# Fitting a nanobody to a helical site on an ORF6C domain

The target, an ORF6C domain-containing protein from Bacillales, offers a mostly helical site where aromatic rings and prolines lie among lysines and other polar residues. A binder must cover the nonpolar surface without stranding charges or hydrogen-bonding groups. All structures and outcomes here are computed: a structural model judges each design, and nothing is measured.

Target sequence, possibly a single domain: MGVEQETLHLGEQRRIQKAIAGKVYELESNPAVHPELFKKLYREIKSRFEVSTYKEVKREDLQEVIRYIEGWAPRKVS

Starting nanobody (VHH): DVQLVESGGGLVQPGGSLRLSCAASESDSDIPLDAWYRQGPGEQRELVAVIYPLGNTAYADSVKGRFTISRDNAKNMVYLLMSNLRPEDTAVYYCNRGADTPWGQGTQVTVSS

The two are predicted to dock like this:
Amino acid sequence: MGVEQETLHLGEQRRIQKAIAGKVYELESNPAVHPELFKKLYREIKSRFEVSTYKEVKREDLQEVIRYIEGWAPRKVS
Amino acid sequence: DVQLVESGGGLVQPGGSLRLSCAASESDSDIPLDAWYRQGPGEQRELVAVIYPLGNTAYADSVKGRFTISRDNAKNMVYLLMSNLRPEDTAVYYCNRGADTPWGQGTQVTVSS
């Protein structure tokens, strides 16, 4: 079961970056909180997609990564 | 792991300027943003400046208009240009790049006449 070695092109990498930024800004307007939210979301993407950097996400998974980001929220206890 | 080394601190008079540098090791790091923090005597570490992945910046109110964060991705460097320094800027300054990045030793900035 082989994994394609195609990595994201620069535009695709930027698309992920824009999606992350858009989500963080939607969740929080205070810059003091932004580093924590960016750290958490980047970490959760790497964990979910089993990569050491978001740039290693396979091109075939790009849409799934974007949808994951768009639906992401920090965990809350209800 | 990425190791971050802060440098450029020192003793400076009020109104003076310093440029802090943050060098990252060449170990692989996908840090989504770069930030400078500071910790004064007996205080908690506080955010000073952040540069976001897309290049926009934000600053703590206490340093707006006096400090500028910048990044040189080709050299793997982050800078903090500090101008019009005040005694209350005295602190150990740290850079940090993300969730799994350990804190460095920092660089001392002392503003005193």

Numbering is sequential along each chain and follows no antibody scheme. Every edit is to the binder, and each trial is compared with the parent, the best design so far.

## CDR2 and the target's helices

Trial 1 is L54->T, at a CDR2 leucine that rests against target K18. Computed binding goes down, and the model cannot place the variant reliably. The shorter, more polar threonine probably covers less of the lysine's hydrocarbon stem.

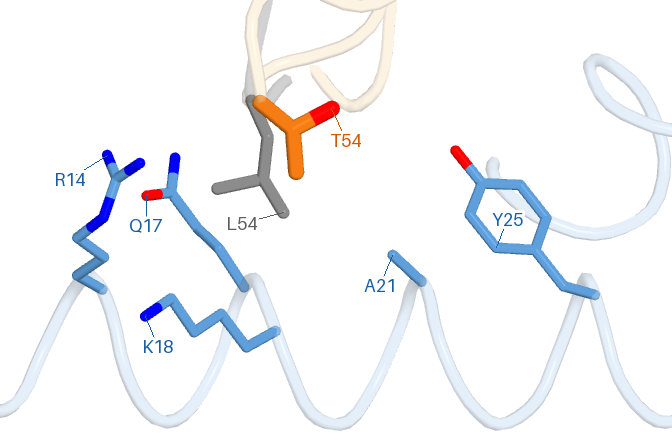
L54->T laid onto the parent's pose near target Q17 and K18, with the old side chain gray, the new one orange and target residues blue. Throughout, dashed lines are the polar contacts of just the one model drawn; the text counts only contacts that most of the models share.

Trial 2, P53->T, replaces the neighboring proline, which touches target F38. The calculation disfavors it and gives no dependable pose. Proline may supply both a nonpolar contact and a restraint on the loop's shape.

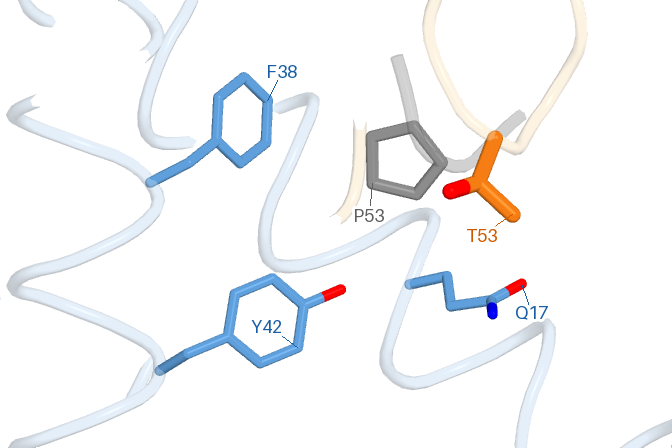
P53->T with target Q17, F38 and Y42.

Trial 3 is Y52->F + L54->E. Binder Y52 sits against target Y25, H34 and F38 and hydrogen-bonds to H34, while binder L54 meets target K18. The pair is predicted to be harmful, and the complex is left uncertain. This trial alone cannot apportion the loss.

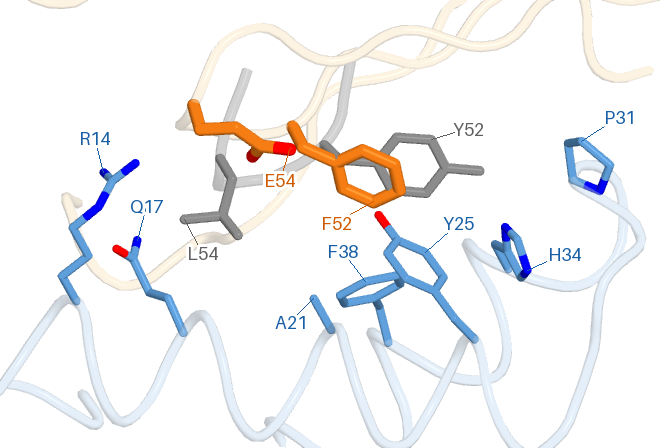
Y52->F + L54->E laid onto the parent's pose near target R14, Y25, H34 and F38.

Trial 4 tests Y52->F alone, in the same aromatic cluster. Computed binding falls, again without a reliable pose. Phenylalanine lacks only the hydroxyl, which suggests that the hydrogen bond to target H34 matters.

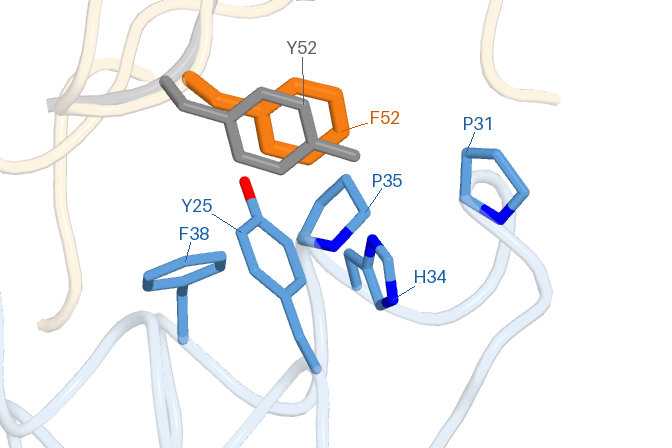
Y52->F with target Y25, H34 and F38.

## CDR1 and the aromatic surface

Trial 5 is D30->E. This CDR1 aspartate lies against target T53 and Y54, hydrogen-bonding to T53 and to the backbone of Y54. The edit is predicted to be harmless but no improvement, so the parent stays. Glutamate keeps the bond to target T53 and forms a salt bridge with K46, but leaves Y54. Elsewhere, binder D100 pairs with target K39 and binder L54 touches target Q17. The gains and losses appear to balance.

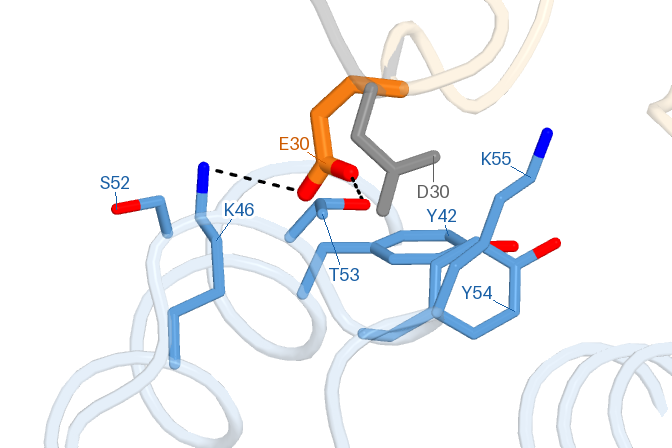
D30->E with target K46, T53 and Y54.

Trial 6, L33->I, alters a CDR1 leucine that contacts target P35 and F38. Computed binding goes up, and I33 is carried forward. Isoleucine touches the same residues, while binder L54 adds target Q17. Its branch nearer the backbone may fit this nonpolar patch better, although the contacts do not show why.

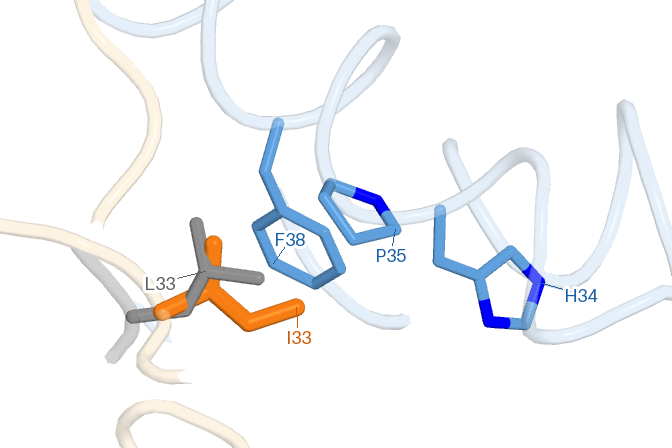
L33->I with target H34, P35 and F38.

Trial 7 is D30->Y. In the new parent, the aspartate forms a salt bridge with target K46 and hydrogen bonds with T53 and the Y54 backbone. The edit is disfavored by the calculation. Tyrosine loses these links and merely leans on target Y42. Since glutamate is tolerated, the position seems to need a carboxylate.

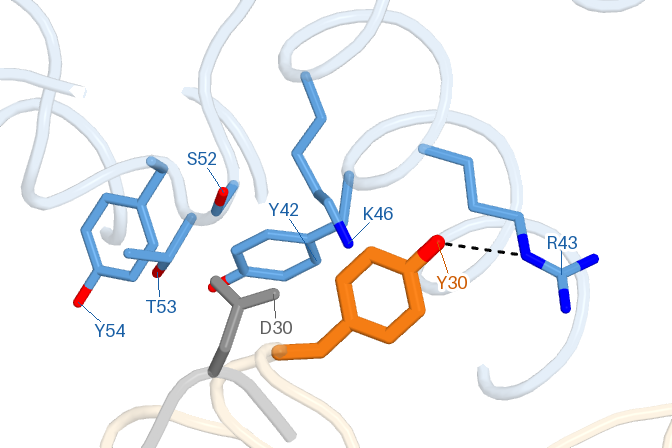
D30->Y with target Y42, K46, T53 and Y54.

Trial 8, Y52->L, replaces the CDR2 ring that meets target Y25, H34 and F38. Computed binding drops. Leucine retains target Y25 and F38 but loses H34, and binder L54 loses a contact with target R14. Nonpolar packing alone appears insufficient here.

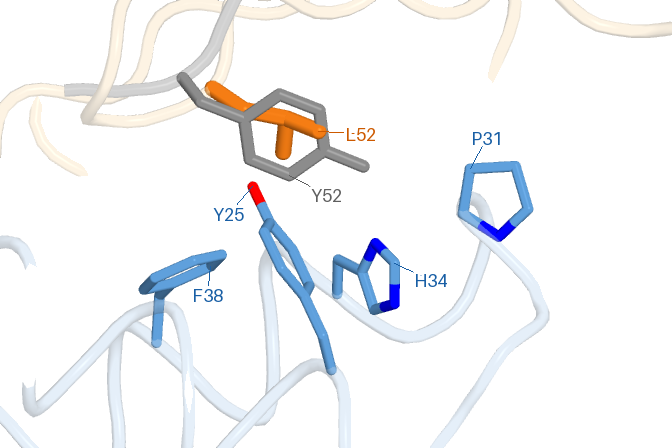
Y52->L with target Y25, H34 and F38.

## CDR2, CDR3 and the helix from P31 onward

Trial 9 is A58->M + D100->S. Binder A58 in CDR2 touches target P31, and binder D100 in CDR3 forms a salt bridge with target R43 in this parent. The calculation favors the pair, and both edits are kept. Methionine stays on target P31, while the backbones of binder S100 and A99 hydrogen-bond to target E36. Binder Y37 now touches target A32 and bonds to its backbone. Removing a negative charge may ease the approach to E36, but neither edit is tested alone.

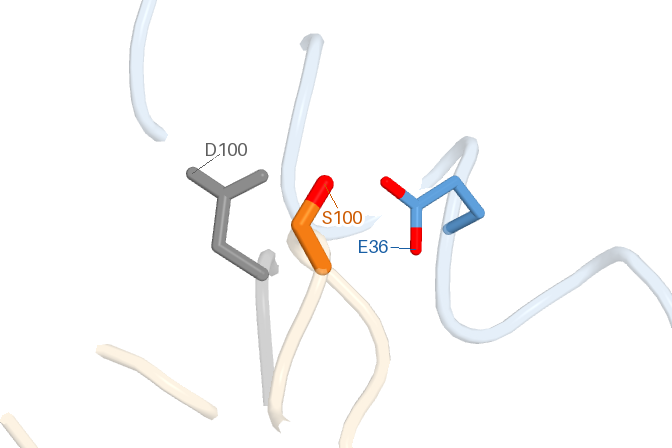
D100->S beside target E36, with the old binder laid onto the new pose.

Trial 10 is Y52->V + A99->D. Binder Y52 holds target Y25, H34 and F38; binder A99 touches target K39 and bonds to E36 through its backbone. Computed binding goes down sharply, and no trustworthy pose emerges. Valine lacks the ring and hydroxyl, and aspartate could repel E36, so either or both may be responsible.

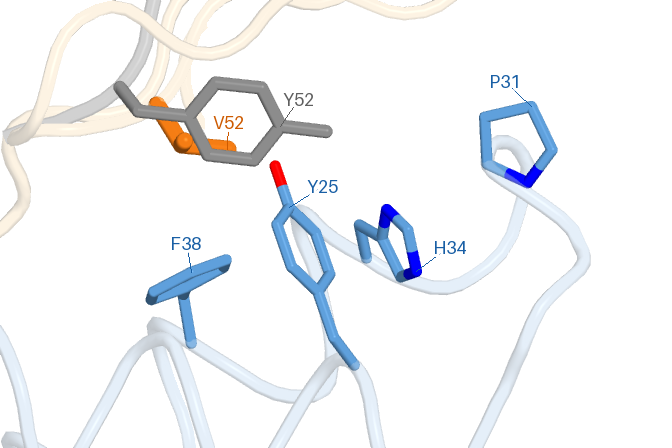
Y52->V with target Y25, H34 and F38.

Trial 11, G98->Y, changes a CDR3 glycine that only grazes target P35, E36 and K39. The edit is predicted to be harmful. The tyrosine finds no stable partner, the backbone bonds from binder A99 and S100 to target E36 disappear, and binder Y37 loses its packing on target A32. In this parent, the ring seems to disturb the loop without compensation.

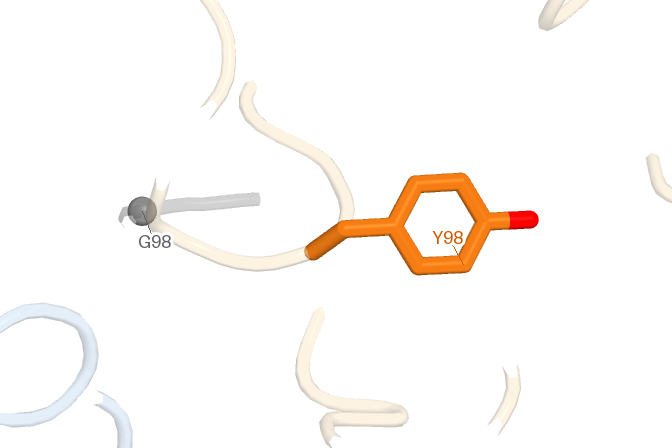
G98->Y with the old binder laid onto the new pose and no target residue close enough to draw.

## The surface around Q17

Trial 12 is L54->F, where the leucine now lies against target Q17 and K18. Computed binding declines. Phenylalanine touches both as well, so the contacts do not explain the loss. Together with the threonine result, it suggests a preference for leucine's size and shape.

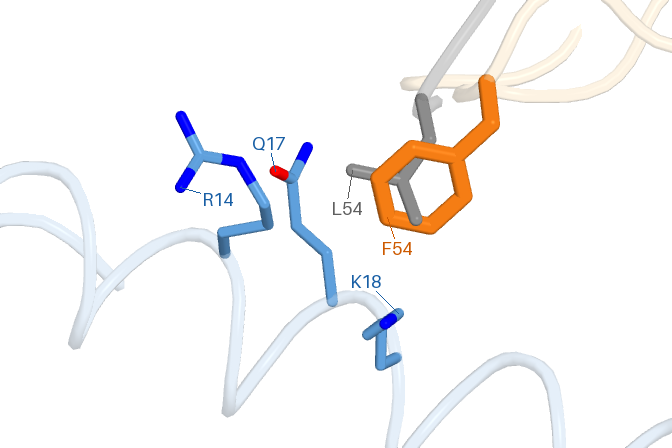
L54->F with target R14, Q17 and K18.

Trial 13, I31->D, replaces a CDR1 isoleucine that scarcely reaches target K39. The edit is predicted to be helpful and joins the parent. Aspartate hydrogen-bonds to target Q17, Y42 and Y54 and forms a salt bridge with K55. Binder S29, D30 and S100 gain hydrogen bonds to target T53, the Y54 backbone and R43, respectively, while binder Y37, M58 and A99 lose some packing. The likely benefit is that an underused nonpolar residue becomes an acceptor among donors and a positive charge.

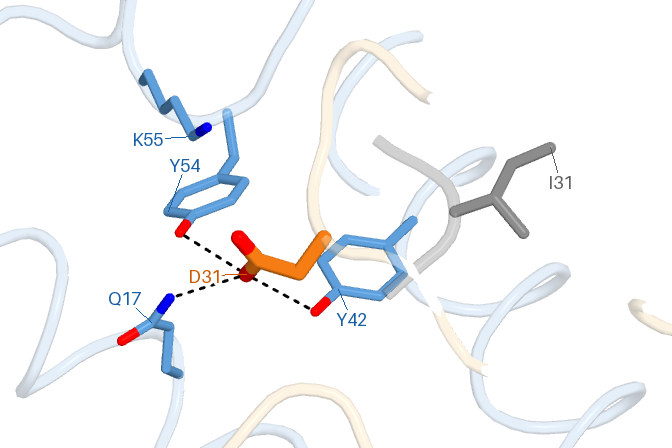
I31->D with target Q17, Y42, Y54 and K55, the old binder laid onto the new pose.

## The Y25, H34 and F38 cluster

Trial 14 is Y52->R, at the tyrosine that still packs into this target cluster and bonds to H34. The calculation strongly disfavors it and cannot settle on a pose. A flexible, charged chain is probably a poor substitute for a flat ring here.

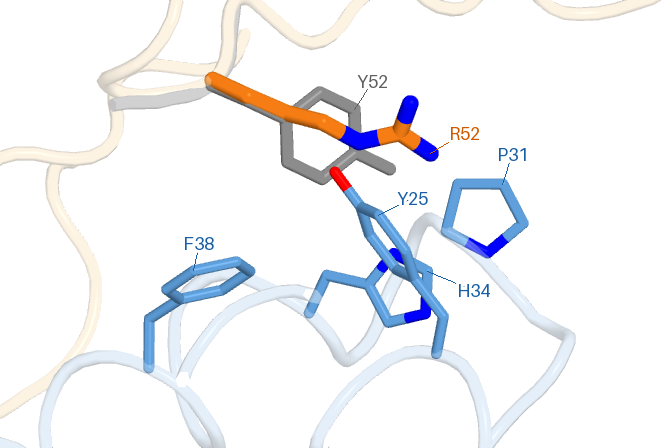
Y52->R laid onto the parent's pose near target Y25, H34 and F38.

Trial 15 applies Y52->L to the current parent, where the tyrosine has those same partners. Computed binding falls steeply, this time with no reliable pose. The edits accepted since trial 8 do not appear to make the tyrosine dispensable.

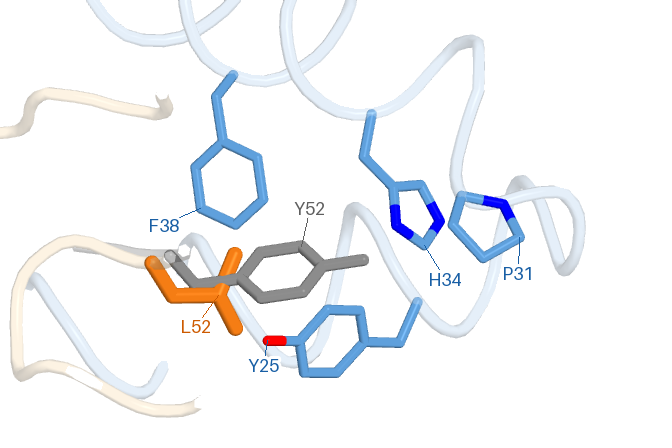
Y52->L laid onto the parent's pose near target Y25, H34 and F38.

Trial 16, Y52->D, puts a short acid in place of that ring. The edit is predicted to be very harmful. Aspartate touches target Y25 and F38 and hydrogen-bonds to Y25, but loses H34. Binder M58 regains target P31, while binder D31 loses its packing on target Q17 and its bond to Y42, and binder D28 loses a salt bridge to target K39. A hydrogen bond to another partner seemingly cannot replace tyrosine's fit.

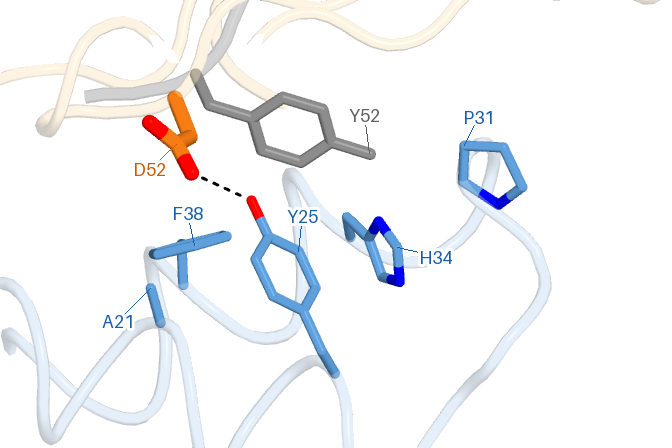
Y52->D with target Y25, H34 and F38.

## The loops around F38 and Y42

Trial 17 revisits G98->Y, with the glycine now just brushing target P35 and E36. Computed binding goes up, and Y98 is kept. The ring lies against target F38, K39 and Y42. Binder P53 gains target Q17, binder M58 regains target P31, and binder D31 now bonds to target Y42 through its backbone instead of its side chain. The salt bridge from binder D28 to target K39 and the bond from binder Y37 to target A32 are lost. This parent differs from that of trial 11 only by I31->D, so D31 probably sets a pose in which the ring can reach the target.

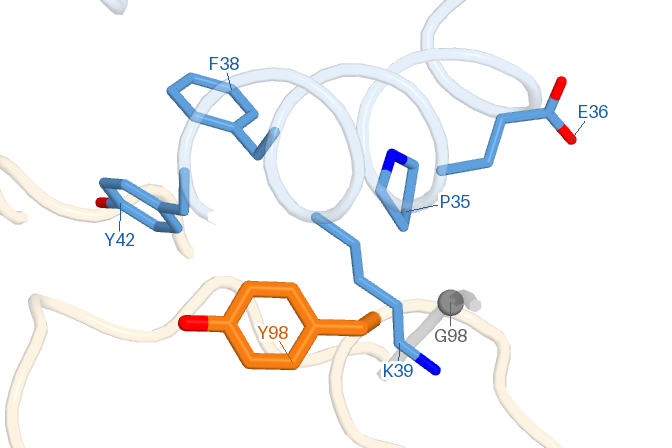
G98->Y with target F38, K39 and Y42.

Trial 18 is D31->P + Y52->W. Binder D31 engages target Q17, Y42, Y54 and K55, and binder Y52 engages target Y25, H34 and F38. The pair is heavily disfavored by the calculation, with no credible pose. Proline removes the carboxylate and tryptophan adds bulk without a hydroxyl, but their effects cannot be separated.

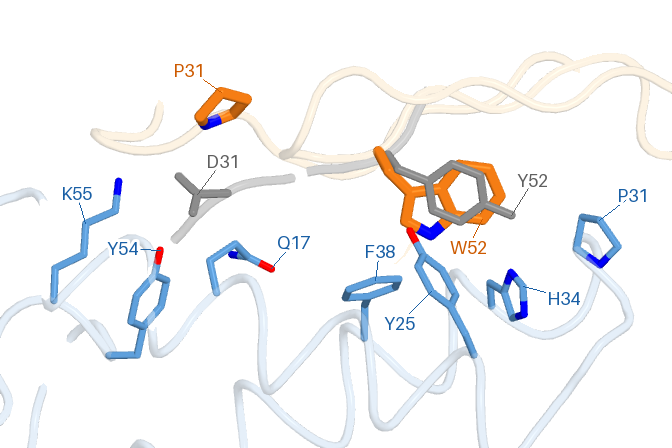
D31->P + Y52->W laid onto the parent's pose near target Q17, Y25, H34, F38, Y54 and K55.

## What the site wants

The best design comes from trial 17 and carries I31->D + L33->I + A58->M + G98->Y + D100->S. Its computed binding is far above that of the start, and its interface is modelled with confidence.

Its sequence is: DVQLVESGGGLVQPGGSLRLSCAASESDSDDPIDAWYRQGPGEQRELVAVIYPLGNTMYADSVKGRFTISRDNAKNMVYLLMSNLRPEDTAVYYCNRYASTPWGQGTQVTVSS

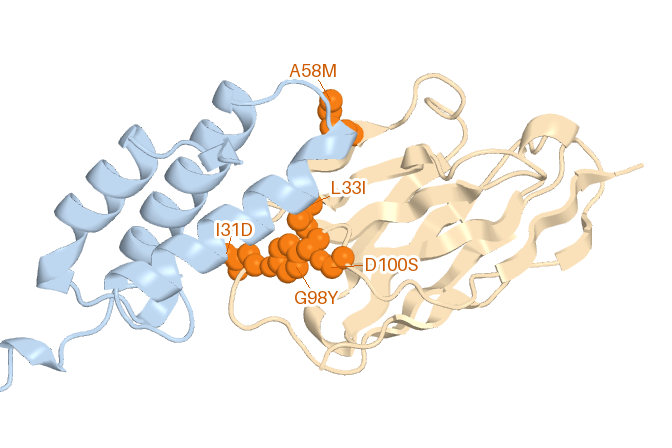
The final complex, with the target pale blue, the binder pale orange and side chains that differ from the start as orange spheres.

The predictions favor a nonpolar and aromatic center. Binder Y52 supplies both a ring and a hydrogen bond for the target's Y25, H34 and F38 cluster. Around it, binder I33 covers target H34, P35 and F38, binder P53 meets target Q17 and F38, and binder L54 lies along target Q17 and K18.

Beside this center, they favor acids in CDR1: aspartate or glutamate at binder position 30 for target K46 and T53, and aspartate at 31 for target Q17, Y54 and K55. With D31 present, tyrosine at binder position 98 adds packing on target F38, K39 and Y42. Binder M58 and S100 are supported only as a pair.

The predictions argue against replacing binder Y52, even with phenylalanine, and against threonine at 53 or 54, phenylalanine at 54 and tyrosine at 30. Bulk in CDR3 is favored only when the rest of the binder lets it reach the target.